Biochemist: This site sets an awkward chemical problem. The target, a bacterial polymerase nucleotidyl transferase domain-containing protein, offers an antibody greasy and aromatic side chains, acidic groups that want a positive partner, and loops whose exposed backbone can hydrogen bond. One surface must satisfy all three. Here are the sequences.

Target: MSIMSDMFKKAVLQKLQEHREALRQVYGVQSLILFGSVARSTANPTSNVDLFVTFAEPATFDQYMNLKFHLEDLLQCSVDLVTKGAVRPHIMPKIEREGVHAA
Starting design, HC then LC: VH: EVQLVESGGDLVKPGGSLKLSCAASGFTFSKYKMSWVRQTPDKRLEWVATIRPSGISTYYPDTVKGRFTISRDNAKNTLYLQMSSLKSEDTAMYYCTRQGLGFGVPPPPVDYWGQGTSVTVSS VL: NIMMTQSPSSLAVSAGEKVTMNCKSSQSLVKSLTGDNALAWYQQKPGQSPKLLIYWASTRASGVPDRFTGSGSGTDFTLTISSVQTEDLAVYYCHQYYNGLRFTFGGGTKLEIK

Modelled complex:
Amino acid sequence: MSIMSDMFKKAVLQKLQEHREALRQVYGVQSLILFGSVARSTANPTSNVDLFVTFAEPATFDQYMNLKFHLEDLLQCSVDLVTKGAVRPHIMPKIEREGVHAA
Amino acid sequence: EVQLVESGGDLVKPGGSLKLSCAASGFTFSKYKMSWVRQTPDKRLEWVATIRPSGISTYYPDTVKGRFTISRDNAKNTLYLQMSSLKSEDTAMYYCTRQGLGFGVPPPPVDYWGQGTSVTVSS
Amino acid sequence: NIMMTQSPSSLAVSAGEKVTMNCKSSQSLVKSLTGDNALAWYQQKPGQSPKLLIYWASTRASGVPDRFTGSGSGTDFTLTISSVQTEDLAVYYCHQYYNGLRFTFGGGTKLEIK
């Protein structure tokens, strides 16, 4: 479990880092933070990938949905894409503690 | 008005093939994840396939993997389900479904269902 | 796979009565970041396709009457109809969409009006 989960985490981070310039230029992404079971190296193959996103400018609905679907195609798994306003307040310290900057 | 209209259901023998179509209108088809869900004679609902908006990625449960292929033509606003190696347990009403869009996590679930097309697999 | 179990399988009530039906998932449906549950309820009237009633466990879909209330969290969920109308004759299904790509449904609860 831990070896396979750690390999998955590294593959996700590598894929996101390889595409960070396109994420910035095409999708307006300022930063992505990997969070949740993938970041903790406890994920399995059916786990969602949790990403906390900050946009350079406030995103439109279309920009958010286009990014979400792009990330899902890129990573070949389900992505939970969250913005600051959607995160429960008591979860923010956990993101700060456990999050891994991916782009 | 969102509309999803399935066609292509038929009576087929075991081992046979069918291709289902779903004509979509009233929304920007290319922006939506689409799925097929079937309802068996005992009224149980079973997810059959999901396809992402781009058409690149498809997903299936083990019960149909290798036998069914979901596809889409975004230029024609049409969703497809190619079925092969059909079994009696594939007998069902097949629904074309649209997954809702939203900022939330999780995103909204399926928000529209077609009328269904009936598939019967019997000798 | 996430198993969904509904109870009862059927029930019959008089118009105006309160109805409660239950849904249990084999694992938690809570998204930890938002606290929202990936649980929906669908209504299927005789001869019709399913219609979305409730999503996120407790949010009514557009046009759904106030008498329909979803509640619960984690693994245990409830659909309540506060004053059943004759048009509420249907099978009600719970549905999990935790993954967003792979779904399962409960076996349904058939509601009959006496």

Structural biologist: Everything we say about structure and binding comes from computation; nothing here has been measured. Numbering runs sequentially along each chain, and residues without an HC or LC tag belong to the target. In the starting model, HC K31 pairs with D62, HC K33 and HC R52 with E72, and LC K31 with D80. HC CDR-H3 covers F61 and Y64, while LC CDR-L3 follows the loop from T46 to N48.

Biochemist: Take LC L33F first. In CDR-L1, L33 touches F35, V82 and I91, and its backbone bonds to that of R88.

Structural biologist: This variant is predicted to improve binding, so F33 joins the parent. It keeps F35, I91 and the backbone bond, and swaps V82 for G36. The broader aromatic ring probably suits this greasy patch.

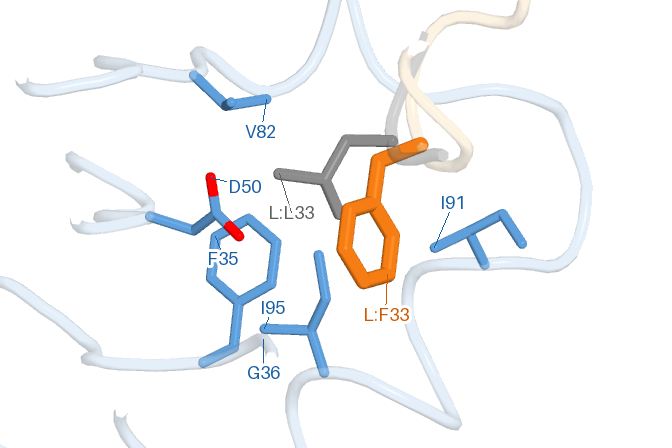
LC L33F, with the old side chain gray, the new one orange, and target residues F35, G36, D50, V82, I91 and I95 blue. Throughout, dashed lines are the polar contacts of just the one model drawn; the discussion ignores those that don't recur across predictions.

Biochemist: Next, HC V105L/LC F33L. V105, in CDR-H3, touches D80; F33 has the contacts you just gave.

Structural biologist: The pair is predicted to impair binding severely, and the parent stands. The model places neither new side chain reliably, so no contacts explain the result. Nor can we say which substitution is responsible.

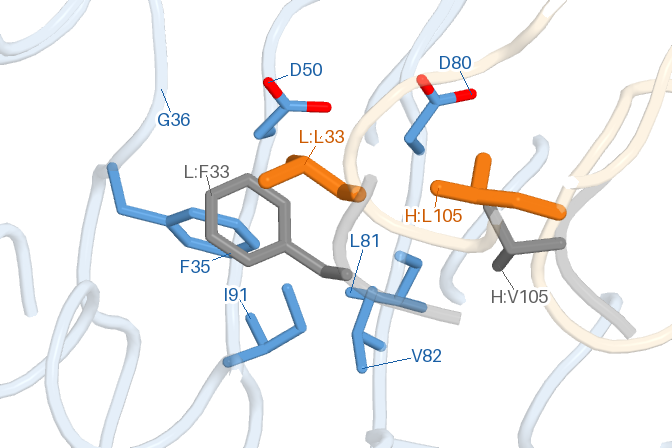
HC V105L/LC F33L, with target residues F35, G36, D50, D80, L81, V82 and I91.

Biochemist: What about LC G100S in CDR-L3? The glycine's backbone hydrogen bonds to S78.

Structural biologist: Predicted binding is essentially unchanged, so the parent is kept. S100 only grazes S78. Elsewhere LC R102 gains contact with T46, while LC N99 loses a hydrogen bond to N48. Those small shifts may cancel out.

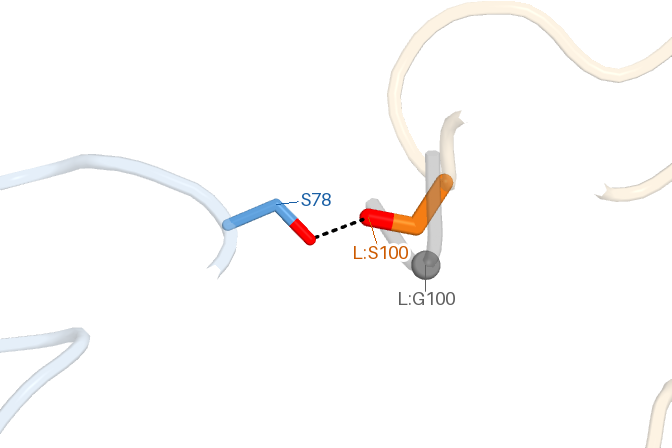
LC G100S beside target residue S78.

Biochemist: Now HC L101N. This CDR-H3 leucine lies against F61 and F69.

Structural biologist: The modelled interaction gets stronger, and N101 enters the parent. It still meets both phenylalanines and also reaches M65. That extra contact may help, but the contacts don't really explain why a polar side chain does better among greasy neighbours.

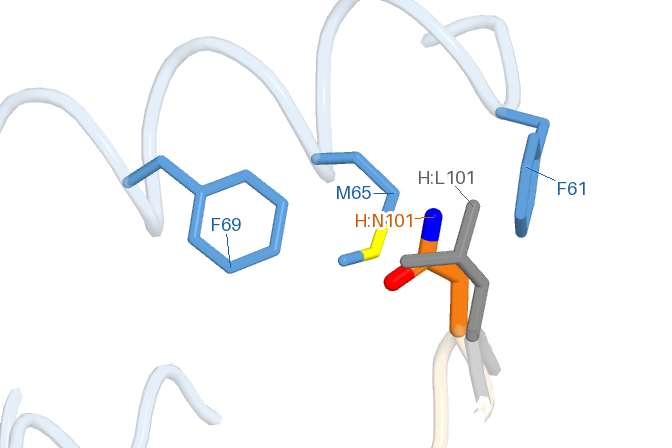
HC L101N, with target residues F61, M65 and F69.

Biochemist: Then HC G102S/LC F33L. G102 sits near F61, Y64 and M65 with little real contact, and F33 touches F35 and I91.

Structural biologist: Together they are predicted to improve binding, so the parent now carries HC N101, HC S102 and LC L33. S102 makes no more contact than the glycine did. L33 touches F35, V82 and I95 and keeps the backbone bond to R88. Nearby, HC F103 gains A59, and HC G104 gains backbone bonds to Y64 and T83; HC F103 gives up its own backbone bond to Y64, and HC V105 its contact with D80. A resettled CDR-H3 is a plausible reason, but the two substitutions can't be credited separately.

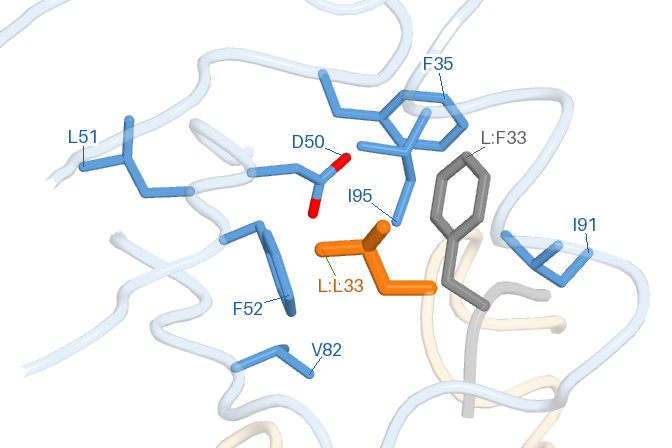
LC F33L from the HC G102S/LC F33L variant, with target residues F35, D50, L51, F52, V82, I91 and I95.

Biochemist: Back to HC 101, with N101P. The asparagine touches F61 and M65.

Structural biologist: Binding is predicted to suffer badly, and the parent doesn't change. The model settles on no dependable placement for P101. Proline is rigid and has no polar side-chain group, so it may not let the loop adopt the shape that asparagine allows.

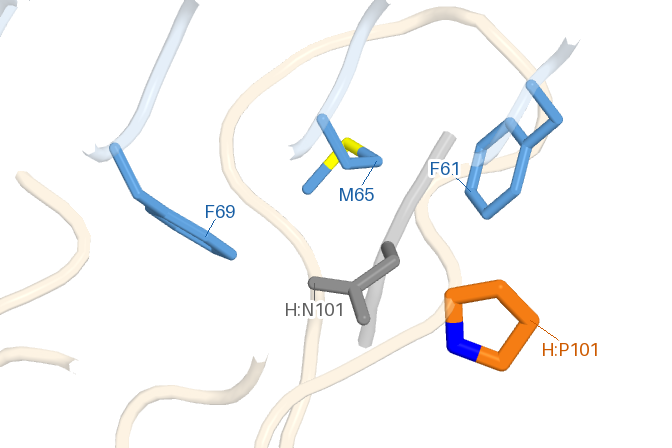
HC N101P, with target residues F61, M65 and F69.

Biochemist: LC K31R keeps the positive charge. K31, in CDR-L1, forms a salt bridge with D80.

Structural biologist: Even so, a large loss of binding is predicted, and K31 stays. There is no trustworthy placement of R31 to examine. Since the charge is the same, arginine's bulkier head group may be what fits poorly.

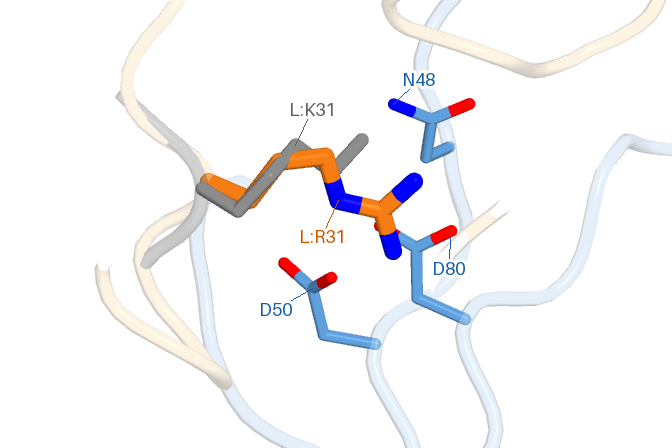
LC K31R laid onto the parent's pose, with target residues N48, D50 and D80.

Biochemist: HC P106G/LC T34I changes both chains. P106, in CDR-H3, rests on D80 and V82; T34, in CDR-L1, on V82 and A86.

Structural biologist: The modelled interaction becomes far weaker, so both originals remain. Neither new residue is placed with confidence. Glycine's flexibility at 106 is one possible cause, but the pair doesn't separate it from the isoleucine.

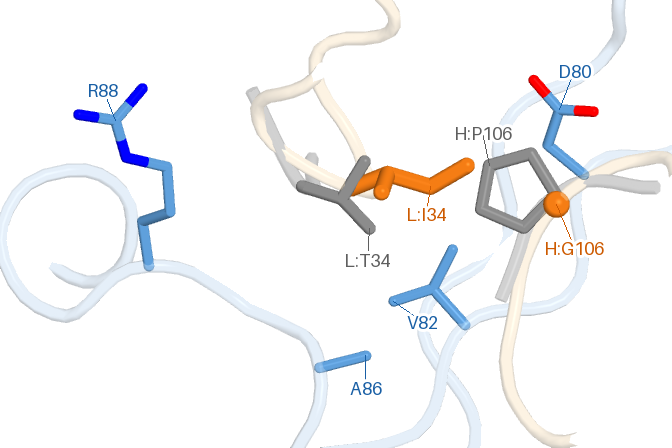
HC P106G/LC T34I laid onto the parent's pose, with target residues D80, V82, A86 and R88.

Biochemist: And HC F103I/LC S32L? F103 touches A59, T60, F61 and Y64, while S32, in CDR-L1, hydrogen bonds to D50.

Structural biologist: This variant is predicted to impair binding, and the parent holds. I103 keeps F61 and Y64 but loses A59 and T60. L32 comes only loosely near G36, R40 and I91. A smaller, non-aromatic side chain and a lost polar contact could both contribute; their shares are unknown.

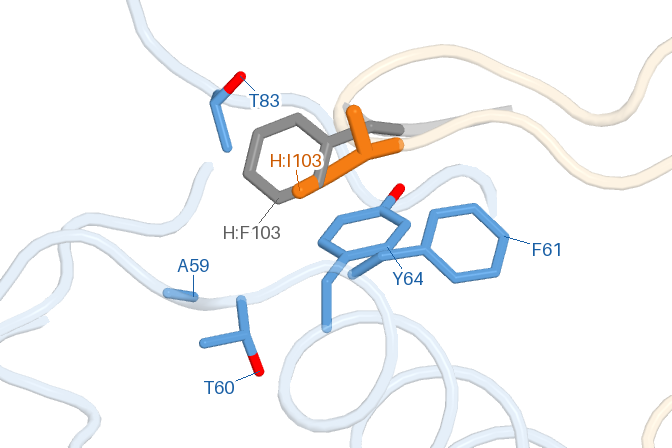
HC F103I from the HC F103I/LC S32L variant, with target residues A59, T60, F61, Y64 and T83.

Biochemist: LC N99S, in CDR-L3, is a small polar change. The N99 side chain hydrogen bonds to the backbone of T46.

Structural biologist: The predicted loss is large, so N99 is retained. S99 bonds to N48 and S78 through its backbone, but the side-chain bond to T46 is gone. HC P107 also loses K68, and LC G100 its backbone bond to S78. Serine is probably too short to replace asparagine's reach.

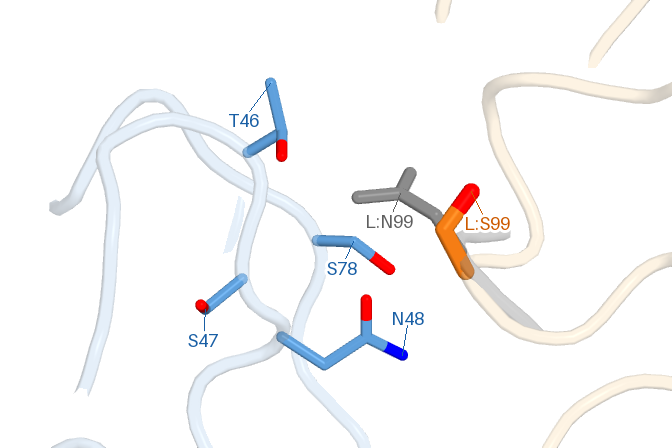
LC N99S, with target residues T46, S47, N48 and S78.

Biochemist: Consider LC Y98R/N99H. Y98 hydrogen bonds to N48 through its backbone, and N99 holds T46 as before.

Structural biologist: The modelled interaction gets weaker, and the parent is unchanged. R98 keeps the backbone bond, but H99 merely skims T46 and N48. HC S57 loses D73, HC P107 loses K68, and LC G100 loses S78. The missing bond to T46 is a likely contributor, though arginine's role can't be separated out.

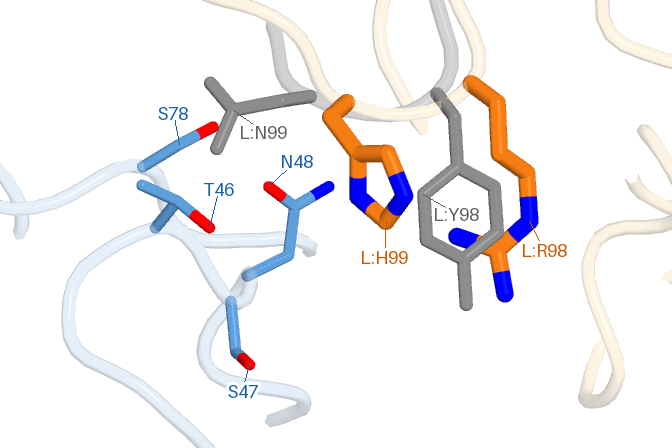
LC Y98R/N99H, with target residues T46, S47, N48 and S78.

Biochemist: HC N101Y puts an aromatic ring where asparagine meets F61 and M65.

Structural biologist: Binding is predicted to be much weaker, so N101 stays. Y101 still touches F61 and M65, and LC N99 gains a backbone bond to S78. But HC F103 loses A59, HC P107 loses K68, and LC G100 loses S78. The larger ring may be crowding its neighbours.

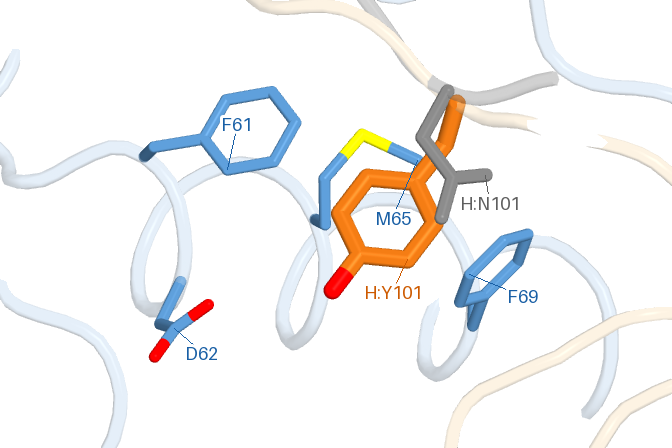
HC N101Y, with target residues F61, D62, M65 and F69.

Biochemist: In CDR-H2, HC P53I replaces a proline that rests on F69.

Structural biologist: That is predicted to impair binding severely, and P53 remains. I53 has no reliable placement, so contacts offer no explanation. Isoleucine is greasy too, which suggests that proline's rigid shape matters here.

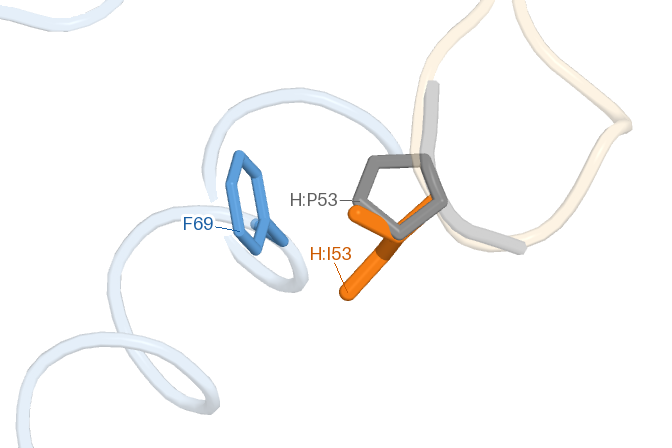
HC P53I laid onto the parent's pose, with target residue F69.

Biochemist: HC P106S tests that proline alone. It still touches D80 and V82.

Structural biologist: A large loss is predicted again, and the parent keeps P106. The new serine can't be placed dependably. Losing proline's rigid, greasy ring is a reasonable suspect.

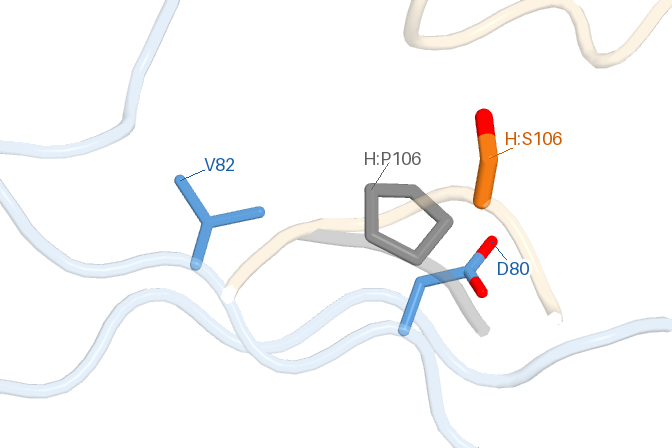
HC P106S, with target residues D80 and V82.

Biochemist: HC R52S removes a charge from CDR-H2. R52 forms a salt bridge with E72, and its side chain bonds to the backbone of C77.

Structural biologist: Yet the variant is predicted to improve binding, and S52 enters the parent. S52 hydrogen bonds to D73. Around it, HC I56 gains D73, HC Y59 gains Q76 and HC N101 gains F69. HC F103 loses A59 and T60, and HC G104 its bond to T83. The shorter side chain may let its neighbours settle closer, which would outweigh the lost salt bridge.

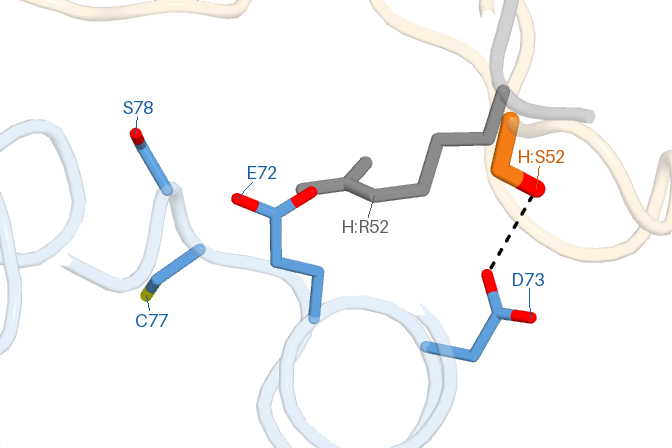
HC R52S, with target residues E72, D73, C77 and S78.

Biochemist: And HC P53R, which puts a long, charged side chain over F69?

Structural biologist: Binding is predicted to be far weaker, so P53 stays. R53 keeps F69 and adds contact and a hydrogen bond with N66; LC L33 gains I95 and LC R102 gains T46. Those gains don't explain the loss. As with isoleucine, the rigid proline is gone.

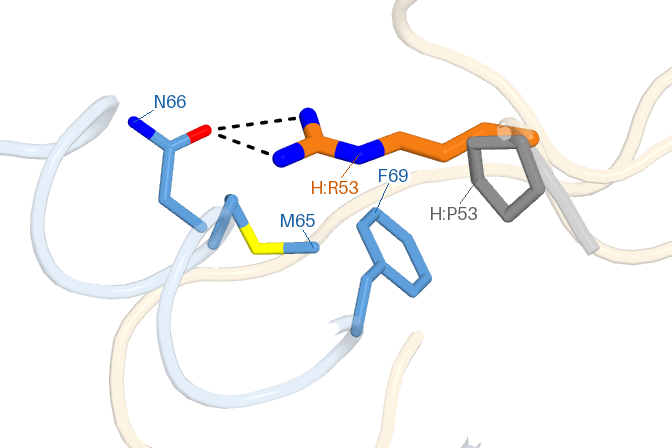
HC P53R, with target residues M65, N66 and F69.

Biochemist: Which design comes out best overall?

Structural biologist: The parent with HC R52S/L101N/G102S. LC 33 is back to its original leucine. Its binding is predicted to be far stronger than the starting design's.

Final design, HC then LC: VH: EVQLVESGGDLVKPGGSLKLSCAASGFTFSKYKMSWVRQTPDKRLEWVATISPSGISTYYPDTVKGRFTISRDNAKNTLYLQMSSLKSEDTAMYYCTRQGNSFGVPPPPVDYWGQGTSVTVSS VL: NIMMTQSPSSLAVSAGEKVTMNCKSSQSLVKSLTGDNALAWYQQKPGQSPKLLIYWASTRASGVPDRFTGSGSGTDFTLTISSVQTEDLAVYYCHQYYNGLRFTFGGGTKLEIK

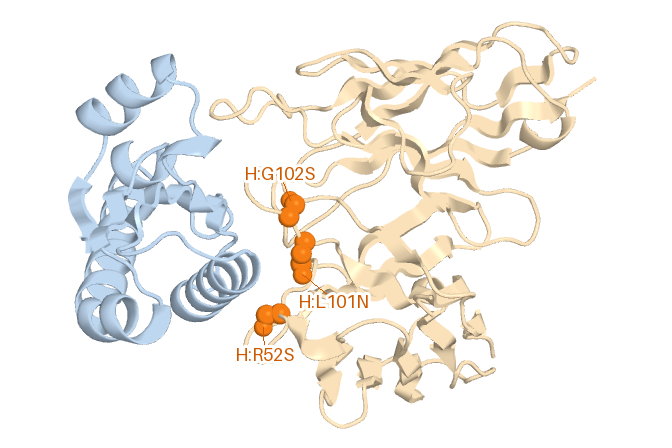
The whole final complex, with the target pale blue, the binder pale orange, and side chains that differ from the start as orange spheres.

Biochemist: So what does this target want from a binder?

Structural biologist: Against the helix, the predictions favor HC K31 and HC K33 facing D62 and E72, though neither lysine was varied. They favor a short polar residue at HC 52, near D73, over a second positive charge reaching for E72. HC 53 wants proline over F69; a greasy or a charged replacement does badly. HC 101 favors asparagine beside F61, M65 and F69, over leucine, proline or tyrosine.

Biochemist: And the rest of the surface?

Structural biologist: HC 106 favors proline against D80 and V82. LC 31 wants lysine for D80, not just any positive charge. LC 99 wants asparagine, whose side chain holds the T46 backbone; serine and histidine both lose that bond, though histidine came with a second change. LC 33 accepts leucine or phenylalanine near F35, and LC 100 tolerates serine. Keeping HC F103 and HC V105 looks prudent, but each was changed only alongside another residue, as was HC G102S on the favorable side. Above all, avoid judging a substitution by charge or contact count alone: here, rigidity and fit often seem to matter as much.